Side-chain recognition between a minibinder and a PilT domain protein

The starting design is a 64-residue minibinder that lays a set of strands against a largely helical site on its target, a PilT domain protein from Pseudomonadota. All structures and binding effects described here come from computation, and none has been measured in a laboratory.

Target sequence: MLIICDTHILLFWADCRERLTITAQQAVEHGLTDGKLACAAISFWEIALLFRKNRLVLPAQHTSASYMDDIVMSLELQILSITPAIAALAESGIIPHDDPGDRLIAATAIAHQAPLITADKKLHSIPGLRCIW

Starting binder sequence: RRRFIIRVRDYPPYFPNIDEDDEDLELELVFLGIRNGYAYFRYRYKGRFEFVRLPEEEFERLLQ

A model of the two together, with the target as the first chain:
Amino acid sequence: MLIICDTHILLFWADCRERLTITAQQAVEHGLTDGKLACAAISFWEIALLFRKNRLVLPAQHTSASYMDDIVMSLELQILSITPAIAALAESGIIPHDDPGDRLIAATAIAHQAPLITADKKLHSIPGLRCIW
Amino acid sequence: RRRFIIRVRDYPPYFPNIDEDDEDLELELVFLGIRNGYAYFRYRYKGRFEFVRLPEEEFERLLQ
């Protein structure tokens, strides 16, 4: 069974593991050892946007893309595409979240029947979505 | 999956976070793949998962 990381989980693991709960850290490590970690493709656009808006500072010797390549490779991430079904689910009204990126991430997790590691309390209350934090 | 045993002192530029007292330490590197000219590895150090990338030419030396 896949375990899906939201955008902030990828960043915390890469740069700030202490911000993960013990439960979230164990879920990432379990998924890593079984080769079952995944993310929604939209997370990479969100990370690039954070760098462009100066909400994150690139480490030395990195571009935005090479930073994200390190994450993909180190976590052996499966990158889950936005299918027509996932896009429709994200905008169906069953995911009441203001941020379209978060709706796409939640819809991806629901469609794959996979738990989502996320600190976002708004996502924890969505029927059909199992959240880990 | 391929695993490599290396000694830290033989690759010091790639392991700057390993304590100087541990330079004779042997690490078991788990190969994760190659991307954009780099070979990526996972290892454990002091109970934590750690990650490293080596230029592909350095990885070729491990294969010999």

The binder's Arg35, Asn36, Tyr40 and Arg53 face a helical stretch of the target bearing Asp69, Asp70 and Met73. Its Arg1 and Arg42 form salt bridges with Glu76 in a target loop, and its Leu32 rests on that glutamate and on Ser74. On the binder's fourth strand, Phe49 lies against the target's Glu29 and Leu32, while Phe51 meets the target's Trp13, Leu32 and Ser74. Each mutant below carries substitutions in the binder and is compared with the template, meaning the best design up to that point.

1. The substitution p.Arg48His alters a fourth-strand residue whose positive charge lies near that of the target's Arg17. From what the model says, it likely has no effect on binding, and the template stays. The histidine only grazes the target's Gln25 and Glu29. Relieving the repulsion apparently gains little, perhaps because flexible arginines can already avoid each other.

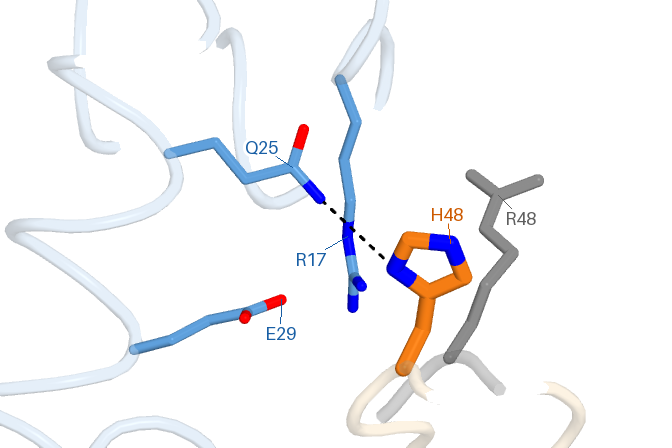
The p.Arg48His site, with the old side chain in gray, the new one in orange and the target's Arg17, Gln25 and Glu29 in blue. Only one of the repeated predictions is pictured each time, with dashes for its possible hydrogen bonds; a bond that most other predictions lack is treated as absent in the text.

2. This mutant combines p.Gly33Thr, where the second strand brushes the target's Met73, with p.Arg53Gln, where the fourth forms a salt bridge to the target's Asp70. Carrying both, the binder is probably far weaker than the template, which is retained. No reliable placement emerges. Glutamine cannot supply the charge that complements Asp70, and threonine may crowd the space left by glycine; either could be responsible.

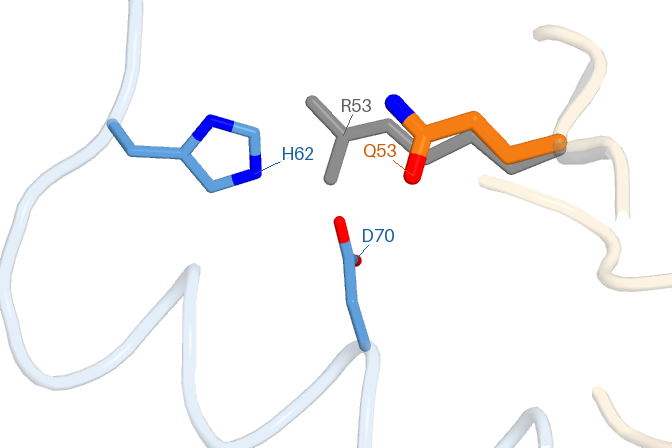
The p.Arg53Gln substitution laid onto the template's pose, with the target's His62 and Asp70.

3. Here p.Leu32Glu replaces the leucine resting on the target's Ser74 and Glu76, and p.Arg42Gln replaces a third-strand arginine that touches the target's Leu32 and pairs with Glu76. In the prediction, the pair seems to hurt binding badly, and it is set aside. The mutant cannot be positioned with confidence. Plausibly, adding a negative charge beside Glu76 while withdrawing a positive one turns attraction into repulsion.

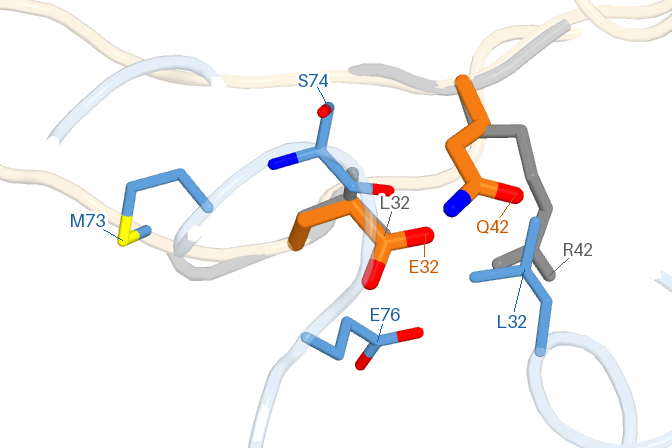
The p.Leu32Glu and p.Arg42Gln substitutions laid onto the template's pose, with the target's Leu32, Met73, Ser74 and Glu76.

4. The substitutions are p.Arg35Lys and p.Phe49Tyr. Arg35, on the second strand, lies against the target's Met73 and Asp69 and forms a salt bridge with the latter; Phe49 contacts the target's Glu29 and Leu32 and makes a backbone hydrogen bond to its Arg17. As a result of the pair, predicted affinity is gained, and this mutant becomes the template. Both new residues preserve the old interactions, and Tyr49 also reaches the target's Thr33. That wider contact may help, although the lysine's contribution cannot be separated from it.

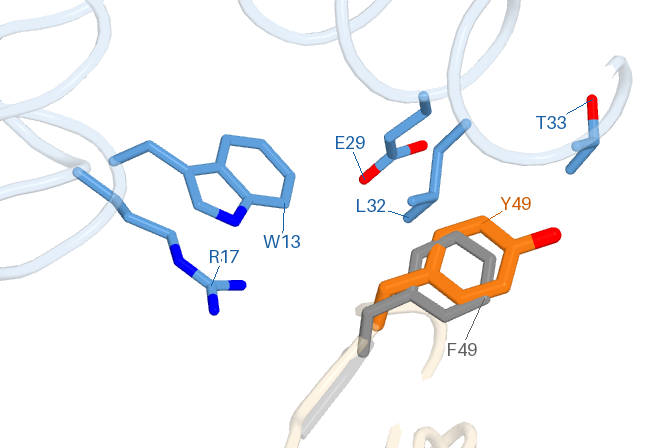
The p.Phe49Tyr site, with the target's Trp13, Arg17, Glu29, Leu32 and Thr33.

5. In the current template, the fourth-strand ring replaced by p.Phe51Trp touches the target's Trp13 and Ser74. Once this mutant is considered, binding is expected to increase greatly, and it takes over as the template. Trp51 keeps Ser74 but now lies against Asp70 instead of Trp13. These target residues are one helical turn apart, and the broad indole probably covers the surface between them better than a phenyl ring can.

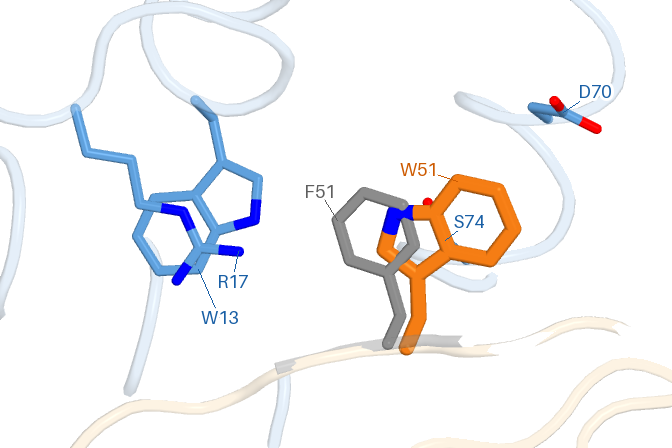
The p.Phe51Trp site, with the target's Trp13, Arg17, Asp70 and Ser74.

6. The pair p.Asp19Pro and p.Tyr43Phe changes a loop residue and a third-strand residue, neither in regular contact with the target. According to the model, it likely leaves binding as it is, and neither substitution is kept. The new side chains also stay clear of the target, so the lost charge and hydroxyl presumably have little role in recognition.

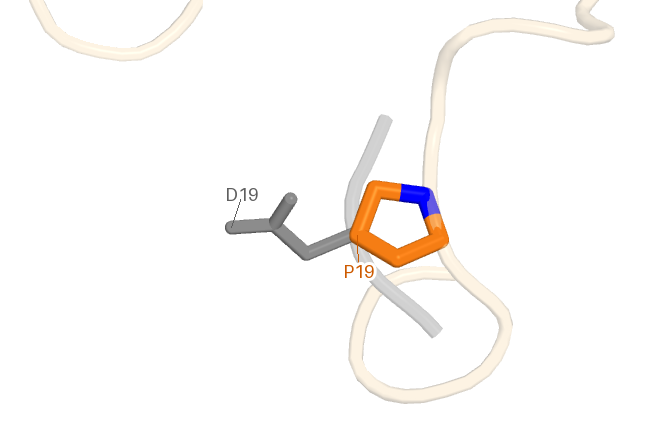
The p.Asp19Pro site, with no target residue near enough to draw.

7. The substitution p.Asn17Arg falls on a binder loop residue with no lasting target contact. Carrying it, the binder probably binds no differently from the template, which stands. The new arginine comes close to the target's own Arg17. As with position 48, like charges in this area seem to be tolerated.

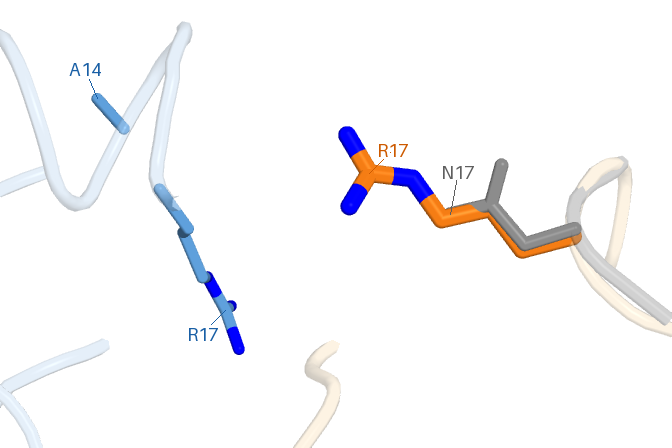
The p.Asn17Arg site, with the target's Ala14 and Arg17.

8. Next door, p.Pro16Thr replaces a loop proline that does not engage the target. This substitution seems not to matter for predicted binding and is not adopted here. Threonine likewise finds no partner, and any flexibility it adds to the loop appears inconsequential.

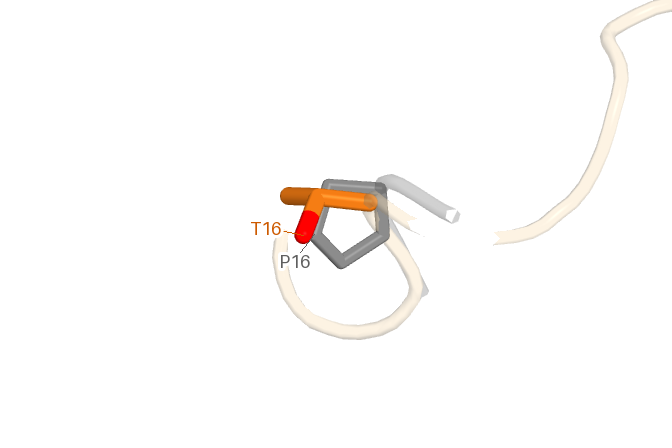
The p.Pro16Thr site, with no target residue within drawing range.

9. The substitution p.Asp19Pro now appears alone, again at a loop position free of steady target contacts. Computed affinity is neither gained nor lost, so the template is unchanged. The proline remains out of contact. Taken with mutant 6, this suggests that p.Tyr43Phe is also roughly neutral.

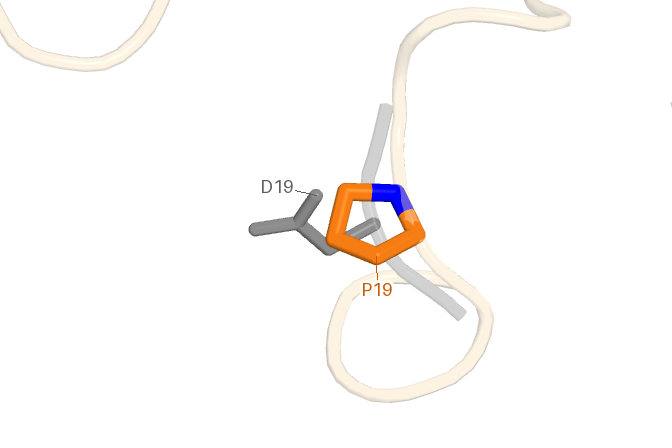
The lone p.Asp19Pro substitution, with no target residue close enough to show.

10. This mutant joins p.Pro16Thr in the loop to p.Val30Leu on the second strand; neither original residue holds a contact with the target. With both in place, binding is expected to increase, and they enter the template. Neither new residue engages the target, though the binder's Arg48 no longer sits near the target's Arg17. Since p.Pro16Thr alone is neutral, the gain probably comes from Leu30 or the combination. The contacts do not explain it, given that replacing Arg48 brings no benefit in mutant 1.

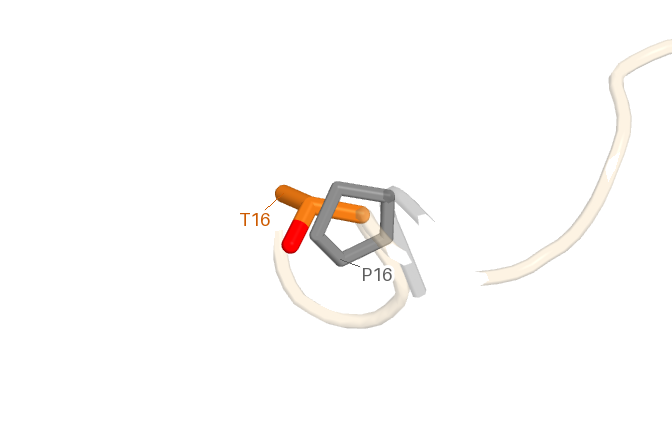
The p.Pro16Thr site in the double mutant, with no target residue near enough to appear.

11. The substitution p.Trp51Val exchanges the indole lying on the target's Asp70 and Ser74 for a small branched side chain. From what the model says, it likely diminishes binding sharply, and tryptophan is retained. Valine reaches only Ser74, and the binder's Leu32 loses its own contact with that serine. The large ring thus appears both to cover the helix and to support neighboring packing.

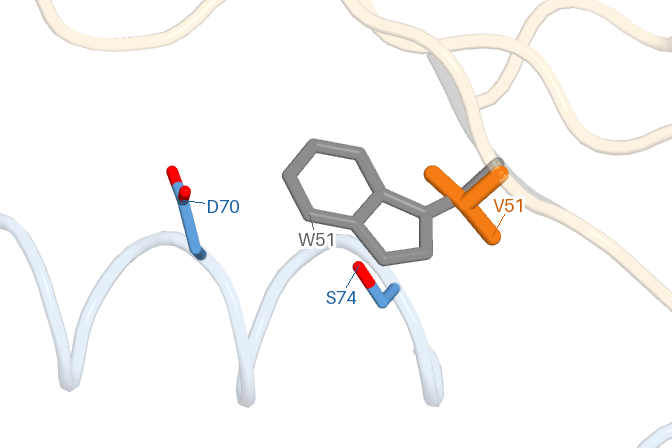
The p.Trp51Val site, with the target's Asp70 and Ser74.

12. Here p.Trp51Leu replaces the same indole over the target's Asp70 and Ser74, while p.Arg53Tyr replaces the arginine paired with Asp70. Carrying these, the binder is probably much weaker than the template, and they are dropped. The model finds no dependable binding arrangement. Asp70 would lose both its aromatic cover and its charge partner, although the share of each is unknown.

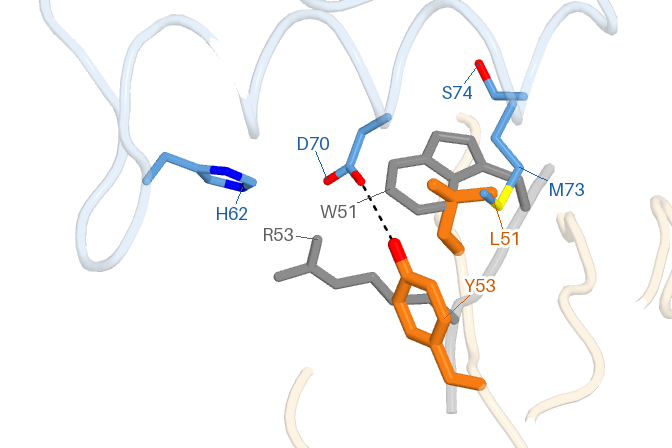
The p.Trp51Leu and p.Arg53Tyr sites, with the target's His62, Asp70, Met73 and Ser74.

13. The pair p.Arg1Ile and p.Tyr40Phe acts on the terminal arginine bridging to the target's Glu76 and on a third-strand tyrosine that lies against the target's Asp70 and Met73, hydrogen-bonding to the aspartate. It seems to hurt modelled binding severely, and the template stays. Ile1 loses touch with the target, while Phe40 keeps the packing but lacks the hydrogen bond. The binder's Tyr49 trades packing for a hydrogen bond with the target's Thr33. Either lost link to an acidic side chain could account for the decline.

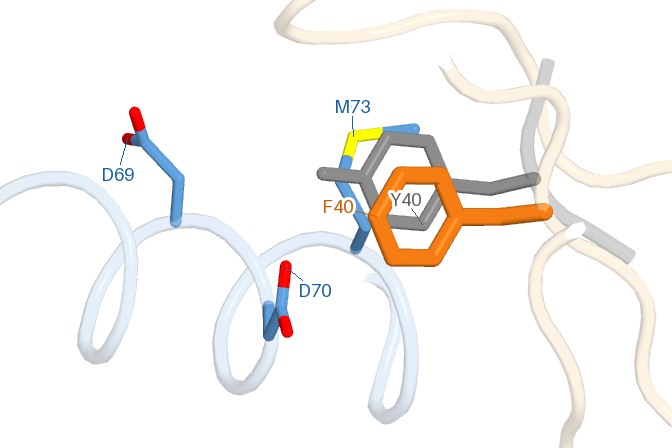
The p.Tyr40Phe site, with the target's Asp69, Asp70 and Met73.

14. In this mutant, p.Leu32Met changes the side chain on the target's Ser74 and Glu76, and p.Arg53Ala shortens the one paired with its Asp70. As a result, much predicted affinity is lost, and neither is carried forward. The binder's placement becomes uncertain. Methionine is a mild replacement for leucine, so suspicion falls on the missing salt bridge, but no mutant tests either change alone.

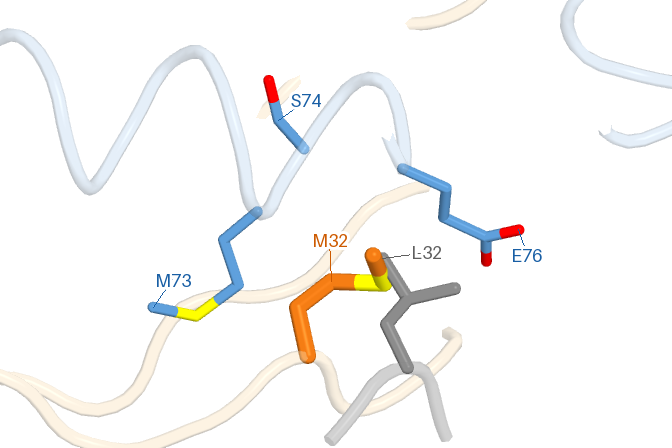
The p.Leu32Met site, with the target's Met73, Ser74 and Glu76.

15. The substitution p.Ile34Val trims a second-strand residue that skims the target's Met73, and p.Trp51Tyr changes the ring on its Asp70 and Ser74. For this mutant, binding is expected to decrease, and the template is kept. Val34 still skims Met73, while Tyr51 retains the packing partners and adds a hydrogen bond to Asp70. That bond may not compensate for a smaller ring, though the valine could also contribute.

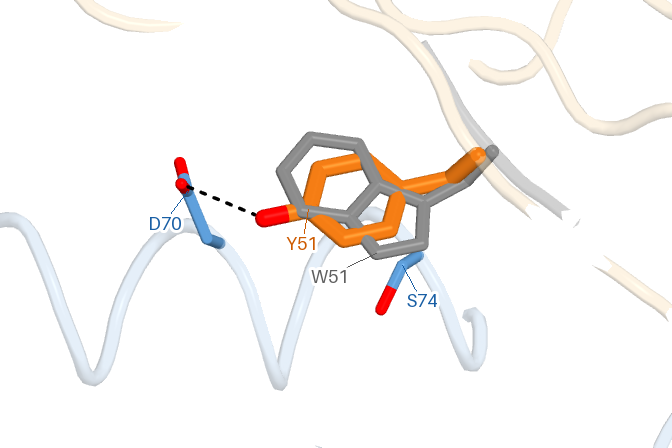
The p.Trp51Tyr site, with the target's Asp70 and Ser74.

16. The pair p.Leu32Arg and p.Trp51Val replaces the leucine on the target's Ser74 and Glu76 and the tryptophan on its Asp70 and Ser74. By the model's account, it likely diminishes binding greatly, and it is not adopted. No trustworthy bound structure results. Val51 alone is already very costly in mutant 11, so little can be inferred about arginine except that it offers no rescue.

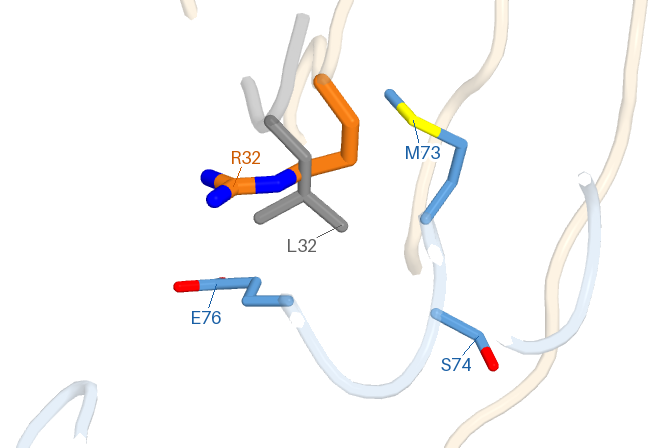
The p.Leu32Arg site, with the target's Met73, Ser74 and Glu76.

The best design overall is mutant 10, which carries p.Pro16Thr, p.Val30Leu, p.Arg35Lys, p.Phe49Tyr and p.Phe51Trp. It is predicted to bind far better than the starting design, with a confidently modelled interface. In this model, Lys35 still lies against the target's Asp69 and Met73, but without the salt bridge.

Final binder sequence: RRRFIIRVRDYPPYFTNIDEDDEDLELELLFLGIKNGYAYFRYRYKGRYEWVRLPEEEFERLLQ

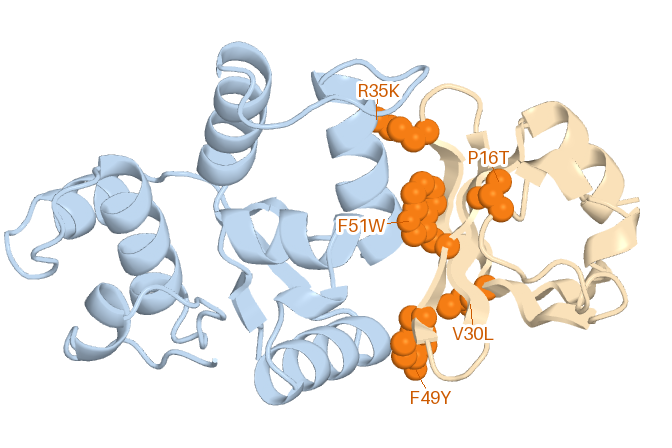
The whole final complex, with the target in pale blue, the binder in pale orange and side chains differing from the start as orange spheres.

For this target, the predictions favor aromatic cover over the helices, together with charged and polar partners for Asp69, Asp70 and Glu76. The clearest preference is for tryptophan at binder position 51, across the target's Asp70 and Ser74. The favored binder also has Arg53 and the Tyr40 hydroxyl at Asp70, Asn36 hydrogen-bonding to Asp69 with Lys35 alongside, Arg1 and Arg42 at Glu76, and a nonpolar Leu32 beside Ser74. Tyr49 spans the target's Glu29, Leu32 and Thr33. Evidence for these positions comes from paired substitutions or from structure alone, and is therefore less direct. Binder Leu30 accompanies a gain without touching the target, while the changes tried at positions 16, 17, 19, 43 and 48 appear to matter little by themselves. The predictions argue against shrinking residue 51, removing the binder's partners for the target's acidic side chains, or placing a negative charge beside Glu76.